The target is a ComEA family DNA-binding protein from Cellvibrionales, or possibly one domain of it. Its site spans helices and their adjoining loops, with tyrosines lying beside acidic side chains.

Target sequence: MGLMVMCFGALPMTSFAETPVNINLATAESLAEALEGVGLAKATRIIEYREAYGPFEQIEELASVQGIGQATIDKNRDVIRLQ

The binder is a nanobody, starting as: QVQLVESGGGLVQAGGSLRLSCAVSGRTDSIYRLGWFRQAPGKEREFVAGIRVRSGSTYVADSAKGRFTISRDNAKNSVYLQMDSLKPEDTALYYCAAELSPASIEPRPGDPFSYWGQGTQVTVSS

Predicted starting complex, target first:
């Protein structure tokens, strides 16, 4: 007579892999959540930029957005997607 | 420094066509994008069209989509705005502008386009 002491058949997925964000499609809320150093004001300016001048073609183009510089881009590089 | 000189403006009847030219000179190796803006009397300056220097990809604002085409001649260091099916509301002073490469610029408080021409007047009569 044996009882299975361990009945934890499903491991929780506790992966903390960074959540990617598509800067050409994401909402301001999603941008602000995903991008460190980018609050809602800067995220709104990202959206305003891409609507005014067209989709971003390279990650470095984020530096054309008011208040975003190379340091912000570098700390978020692994999560930024164009497609 | 980048210098931009527009030409080709003038008076044209509604439904007509006009081609603007912009001669680009100076330190052109750092230019990321060239564009056309316009400003009508009493209105804010607005983006019309842009072309990325390296990829050649273009973007035209909704107000001009289907009617205006931007192009570039690399050999002549010139950018053009072909304007077809002109309307009286297209009457404005048209500016050529340049955006420098984003990687070479610190965060800035203002407009991404930092170099501007003097403008060329386009007047569309009814």
């Amino acid at each position: 007579m044996g009882l299975m002491v361990m009945c934890f058949g499903a491991l929780p997925m506790t992966s903390f892999a960074e959540t990617p964000v598509n800067i050409n499609l994401a909402t301001a809320e999603s941008l602000a959540e995903a991008l460190e150093g980018v609050g809602l004001a800067k995220a709104t300016r990202i959206i305003e930029y891409r609507e005014a001048y067209g989709p971003f073609e390279q990650i470095e183009e984020l530096a054309s957005v008011q208040g975003i510089g190379q340091a912000t881009i570098d700390k978020n590089r692994d999560v930024i997607r164009l497609q | 420094q980048v210098q931009l000189v527009e030409s080709g403006g003038g008076l044209v009847q509604a439904g007509g066509s006009l081609r603007l030219s912009c001669a680009v000179s100076g330190r052109t190796d750092s230019i990321y994008r060239l564009g056309w803006f316009r400003q009508a009397p009493g209105k804010e300056r607005e983006f019309v069209a842009g072309i990325r220097v390296r990829s050649g990809s273009t973007y035209v604002a909704d107000s001009a989509k289907g009617r205006f085409t931007i192009s570039r001649d690399n050999a002549k260091n010139s950018v053009y705005l072909q304007m077809d099916s002109l309307k009286p509301e297209d009457t404005a002073l048209y500016y050529c502008a340049a955006e420098l490469s984003p990687a070479s610029i610190e965060p800035r408080p203002g407009d991404p386009f930092s170099y501007w021409g003097q403008g060329t007047q386009v007047t569309v009569s009814s």

Numbering runs sequentially along each chain and follows no antibody scheme. Every structure here, and every verdict on whether binding rises, falls or holds, is computed rather than measured.

At the start, binder F37, F47, Y59, P112 and F113 gather around target Y53, while binder R33 and R52 form salt bridges with the target's acidic patch, E57 and E61. Each mutant is made by editing the best design so far, and edits carry forward only where stated.

Problem: Are A103S and P112L together predicted to help or harm binding?

Solution: They harm it. In CDR3, L112 keeps proline's packing on target Y49 and Y53 and adds target S64, while S103 grazes target A63, where alanine had no steady partner. These added contacts do not explain the decline.

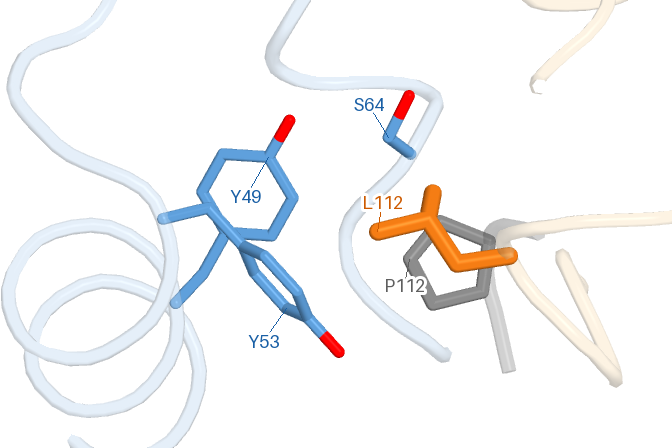
P112L beside target Y49, Y53 and S64, with the old side chain gray, the new one orange and target residues blue. Each close-up shows one of several predicted models, with close polar atoms joined by dashes; the description keeps to bonds found in a majority of the models.

Problem: How does the R52Y, P112S mutant compare with the best design so far on predicted binding?

Solution: Far behind it, with no reliable placement on the target. R52 in CDR2 had salt bridges to target E57 and E61 and a hydrogen bond to the target's P55 backbone. Tyrosine lacks that charge, and serine offers target Y49 and Y53 less nonpolar surface than proline, so either edit could be responsible.

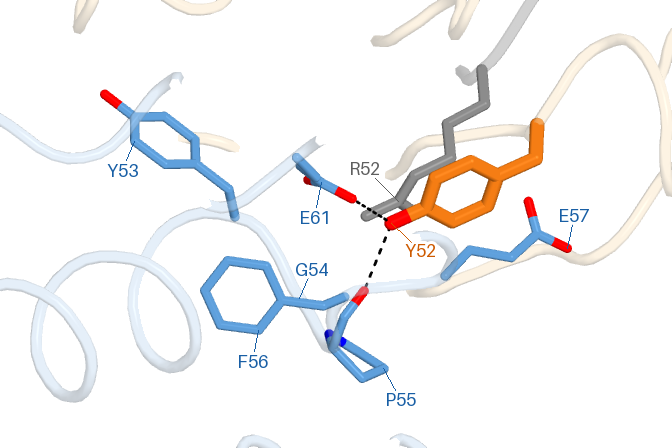
R52Y among target Y53, P55, E57 and E61.

Problem: In which direction does R33H push modelled binding?

Solution: Sharply downward, and the binder's position becomes uncertain. R33 in CDR1 had hydrogen bonds to target Y49 and the Y53 backbone, plus a salt bridge to target E61. Histidine, shorter and mostly neutral, probably fits this spot poorly.

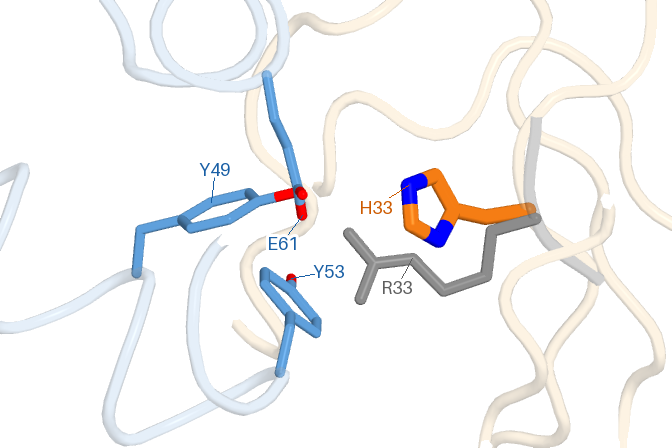
R33H laid onto the earlier design's pose, with target Y49, Y53 and E61.

Problem: Should we expect S55K with P112W to help or harm binding?

Solution: To harm it badly, and no dependable complex emerges. S55 in CDR2 had a hydrogen bond to target E57, and binder P112 lay against target Y49 and Y53. Both replacements are much larger, so crowding is plausible despite lysine's complementary charge.

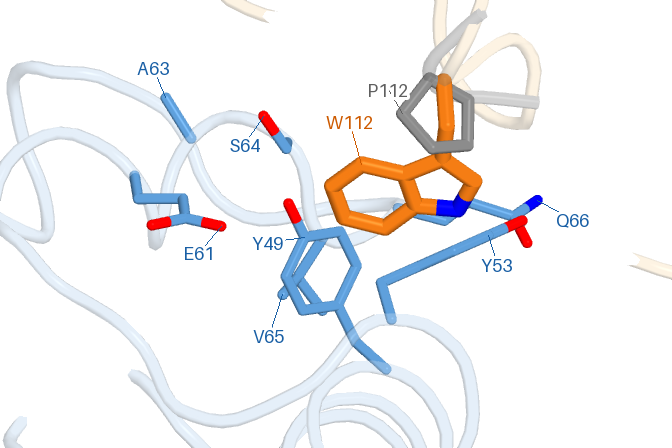
P112W laid onto the earlier design's pose, near target Y49, Y53, E61 and S64.

Problem: Where does the E106D, D111N mutant stand against the best design so far on computed binding?

Solution: Roughly level. In CDR3, position 106 has no steady partner either way, and 111 still only brushes target Y53. Binder P112 gains packing on target S64, but these mild, peripheral edits seem to matter little.

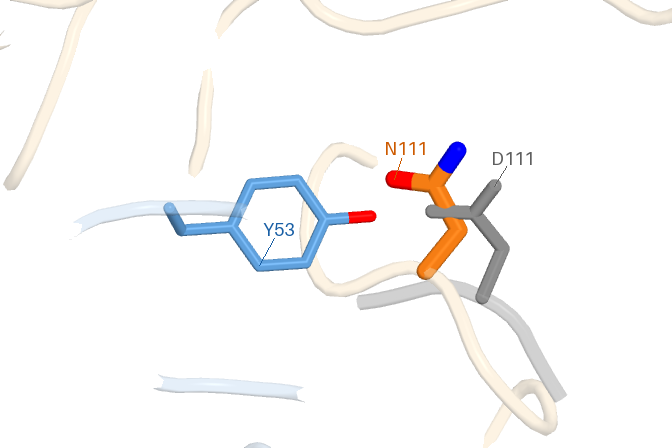
D111N beside target Y53.

Problem: Which way does Y59W move predicted binding?

Solution: Upward, and the edit is carried forward. The CDR2 tyrosine packed on target Y53 and G54 and hydrogen-bonded to the target's E51 backbone. Tryptophan gives up that bond here but extends the packing to target P55, suggesting that its broader ring covers this loop better.

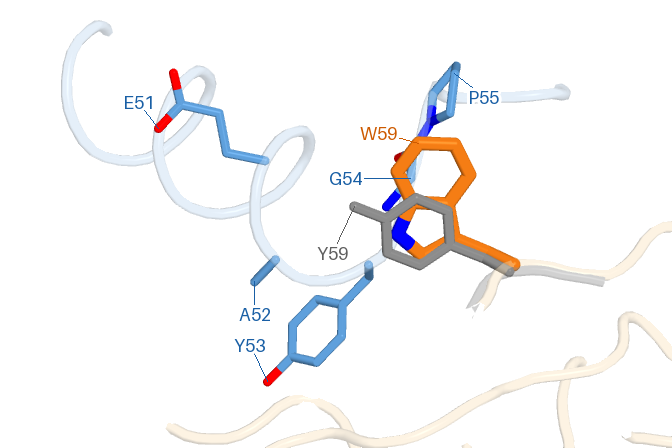
Y59W alongside target E51 through P55.

Problem: Do Y32N and S57Y help or harm modelled binding?

Solution: They harm it greatly, leaving no trustworthy pose. Y32 in CDR1 had packed on target Q58 and E61 and hydrogen-bonded to the latter, while S57 in CDR2 bonded to target E57. Lost packing at 32 or excess bulk at 57 could be the cause.

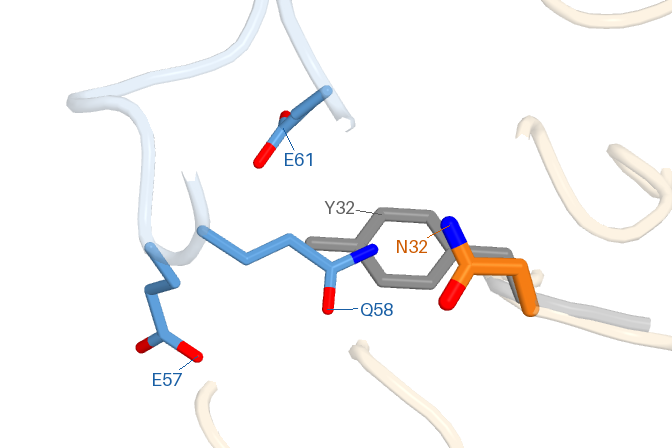
Y32N laid onto the earlier design's pose, with target E57, Q58 and E61.

Problem: How does the S57G, F113L mutant stack up against the best design so far on expected binding?

Solution: Far behind, with its placement unresolved. Glycine removes the hydroxyl that could bond to target E57, and leucine removes the CDR3 ring that rested on target Y53. This mutant cannot separate the two losses.

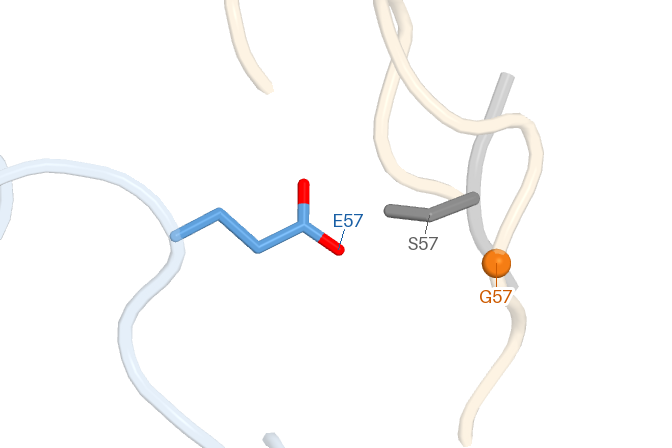
S57G beside target E57.

Problem: In which direction do R108N and P109Q push computed binding?

Solution: Nowhere much. In CDR3, R108 only skimmed target Q66 and G67, whereas N108 packs on target S64 and bonds backbone to backbone with G67. Q109 loses proline's backbone hydrogen bond to target Q66, and binder A103 gains packing on target E60. The gains and the loss may cancel.

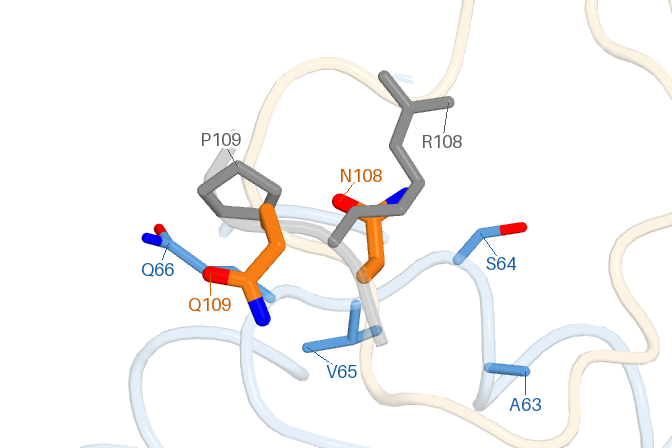
R108N and P109Q near target A63 through Q66.

Problem: Is A103I predicted to help or harm binding?

Solution: Neither, really. Alanine only grazed target Q70, and isoleucine finds no lasting contact, so its extra nonpolar surface apparently goes unused.

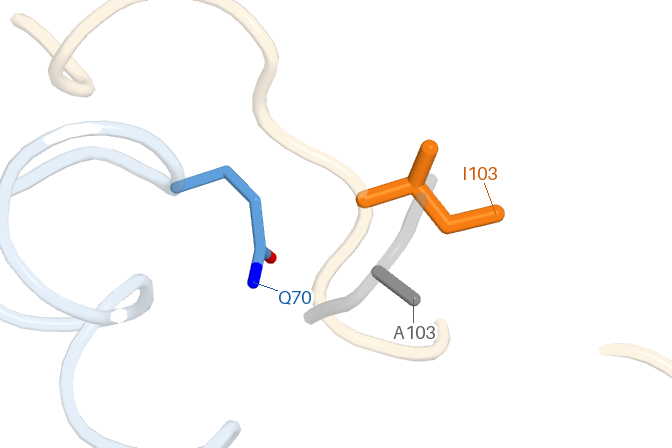
A103I with target Q70.

Problem: How does the Y32L, I105F mutant compare with the best design so far on modelled binding?

Solution: Ahead of it, and both edits are kept. L32 still packs on target E61 but loses tyrosine's hydrogen bond there and its packing on target Q58. Position 105 in CDR3 has no steady contact before or after.

Elsewhere, binder W59 gains a hydrogen bond to the target's E51 backbone, and binder E99 one to target Y49. Binder R33 loses its salt bridge to target E61, and binder P102 leaves target E60 and E61. This mixed exchange does not clearly explain the gain, and neither edit can claim it alone.

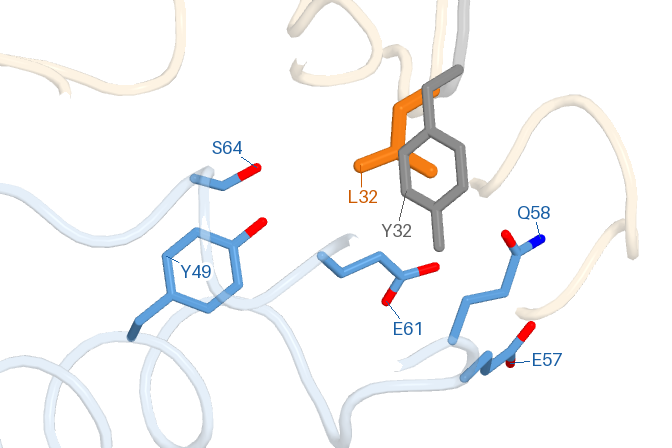
Y32L among target Y49, E57, Q58, E61 and S64.

Problem: Which way do L32N and R54S send predicted binding?

Solution: Steeply downward. Leucine's packing on target E61 dwindles to a touch with asparagine, and position 54 in CDR2 loses its faint contact with target Q58. Both mutants carrying N32 fare badly, which hints that packing there matters, though each has a second edit.

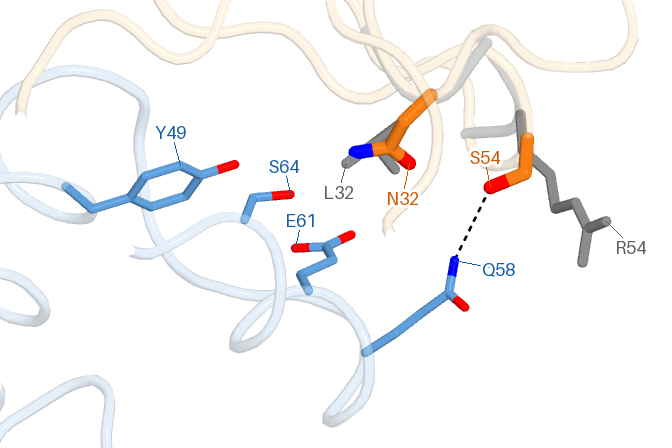
L32N and R54S with target Y49, Q58, E61 and S64.

Problem: Does F113Y help or harm computed binding?

Solution: It harms it severely. Both rings pack on target Y53, so the contacts offer no explanation. The only addition is a hydroxyl, which may be costly to fit or bury here.

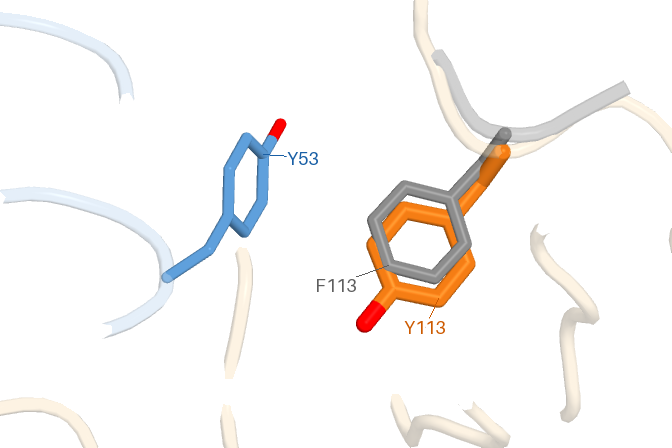
F113Y beside target Y53.

Problem: Where does the S57D mutant stand against the best design so far on predicted binding?

Solution: Far behind. A hydrogen bond to target E57 gives way to two negative charges side by side, making repulsion the likely cause. Binder R52 also loses its salt bridge to that glutamate, while binder E99 loses its bond to target S64 and sits near the like charge of target E61. Fresh packing by binder P102 and P107 evidently does not compensate.

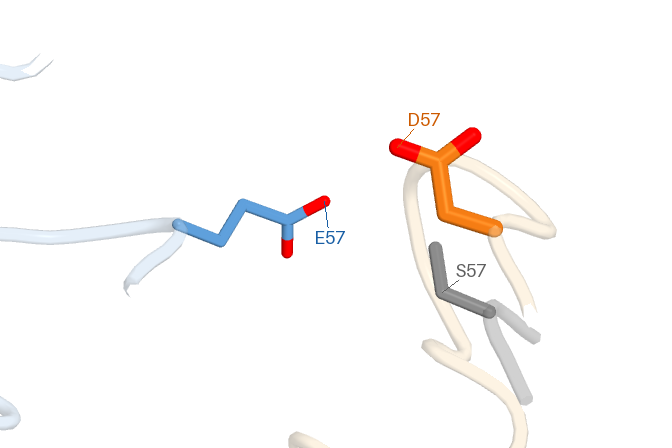
S57D beside target E57.

Problem: In which direction does R33I push expected binding?

Solution: It stays about where it is. Arginine's hydrogen bond to target Y49 becomes light contact with target Y49, Y53 and E61. Binder R52 gains a bond to the target's Y53 backbone and loses its salt bridge to target E57. R33 already lacks its own salt bridge in this design, which may be why isoleucine is tolerated where histidine earlier was not.

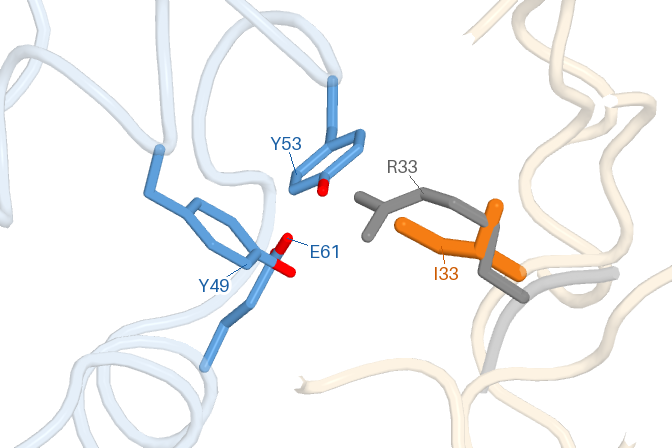
R33I with target Y49, Y53 and E61.

Problem: Are W59Y and E99Q predicted to help or harm binding?

Solution: Neither, on balance. Y59 packs on target A52 but gives up tryptophan's bond to that residue's backbone and its packing on target P55. Q99 in CDR3 keeps the hydrogen bonds to target Y49 and S64, and binder R33 regains its salt bridge to target E61. Since tryptophan outdid tyrosine earlier, a benefit at 99 may be offsetting a cost at 59.

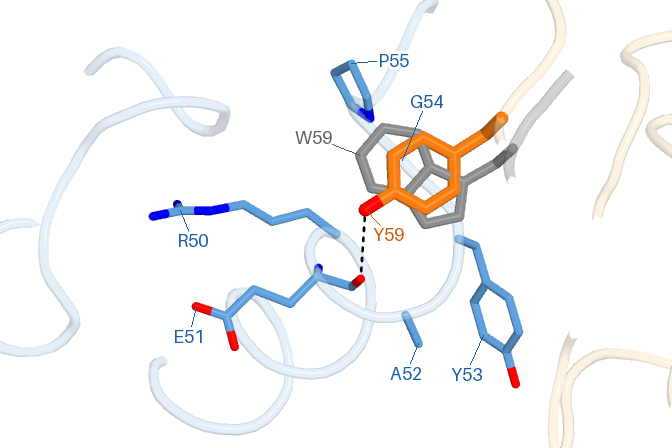
W59Y alongside target R50 through P55.

Problem: How does the L32R, G110A mutant stack up against the best design so far on modelled binding?

Solution: Far behind. R32 keeps the packing on target E61 and adds a hydrogen bond to target S64, while position 110 in CDR3 still just brushes target Q66. Binder R33 regains its salt bridge, but binder W59 loses its bond to the target's E51 backbone. The contacts hardly explain so large a drop; perhaps the loop needs glycine's flexibility.

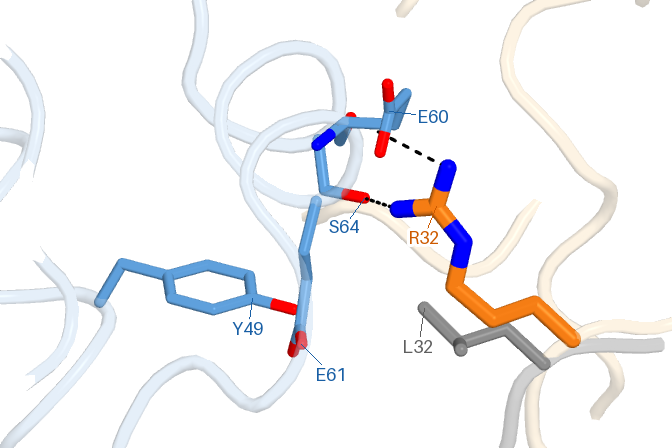
L32R among target Y49, E60, E61 and S64.

Problem: Which way do R33V and G110Y move computed binding?

Solution: Far downward, with no credible bound arrangement. Valine cannot supply arginine's hydrogen bond to target Y49, and tyrosine adds bulk where glycine skimmed target Q66. Because the similar isoleucine is tolerated at 33, suspicion leans toward G110Y, though no mutant isolates it.

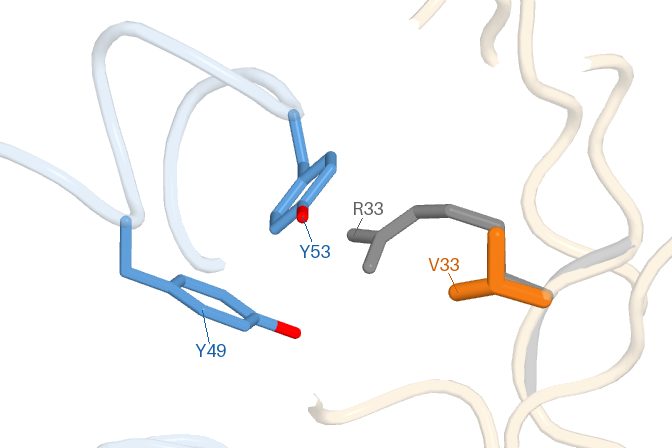
R33V laid onto the earlier design's pose, with target Y49 and Y53.

Problem: Should we expect R54H with E99Q to help or harm binding?

Solution: To help, and both edits are kept. H54 loses arginine's slight contact with target Q58. Q99 sheds glutamate's packing on target Y49 but retains the hydrogen bonds to target Y49 and S64, and binder R33 recovers its salt bridge to target E61. Removing a negative charge near the acidic patch plausibly helps, although R54H may contribute too.

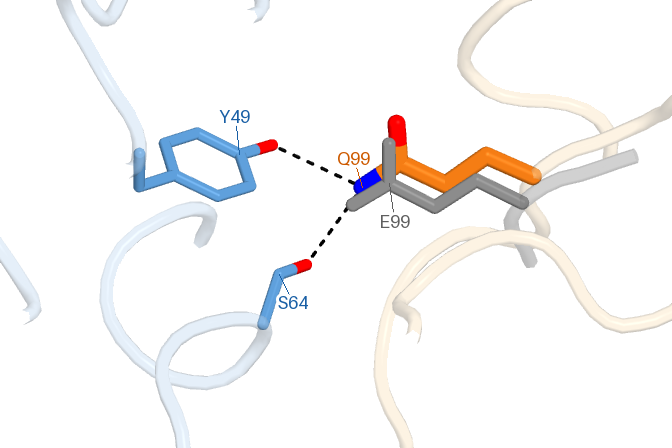
E99Q with target Y49 and S64.

This mutant is the best design overall. It carries Y32L, R54H, Y59W, E99Q and I105F, and is predicted to bind far better than the start, with a confidently modelled interface.

Final sequence: QVQLVESGGGLVQAGGSLRLSCAVSGRTDSILRLGWFRQAPGKEREFVAGIRVHSGSTWVADSAKGRFTISRDNAKNSVYLQMDSLKPEDTALYYCAAQLSPASFEPRPGDPFSYWGQGTQVTVSS

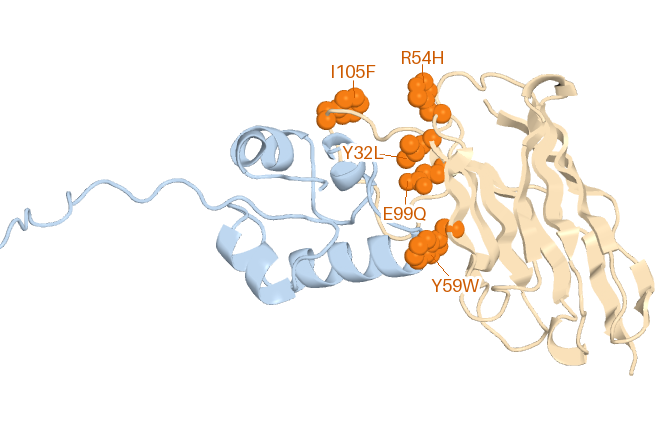
The final complex, with the target pale blue, the binder pale orange and side chains that differ from the start as orange spheres.

The predictions favor a binder that surrounds target Y53 with nonpolar rings: framework F47, CDR2 W59, and CDR3 P112 and F113. Tryptophan at 59, which also reaches target G54 and P55, is the only improvement shown by a single edit.

At the acidic patch, they favor positive charge and small hydrogen-bond donors. Binder R52 pairs with target E57 and E61, and binder S55 and S57 bond to target E57. Binder L32 and R33 meet target E61, though isoleucine is tolerated at 33 in one design, and the binder's neutral Q99 bonds to target Y49 and S64.

They argue most directly against aspartate at binder position 57, tyrosine at 113 and histidine at 33. Paired edits suggest, less firmly, keeping binder R52, G110 and P112, and avoiding asparagine at 32 and bulky side chains at 55 and 57.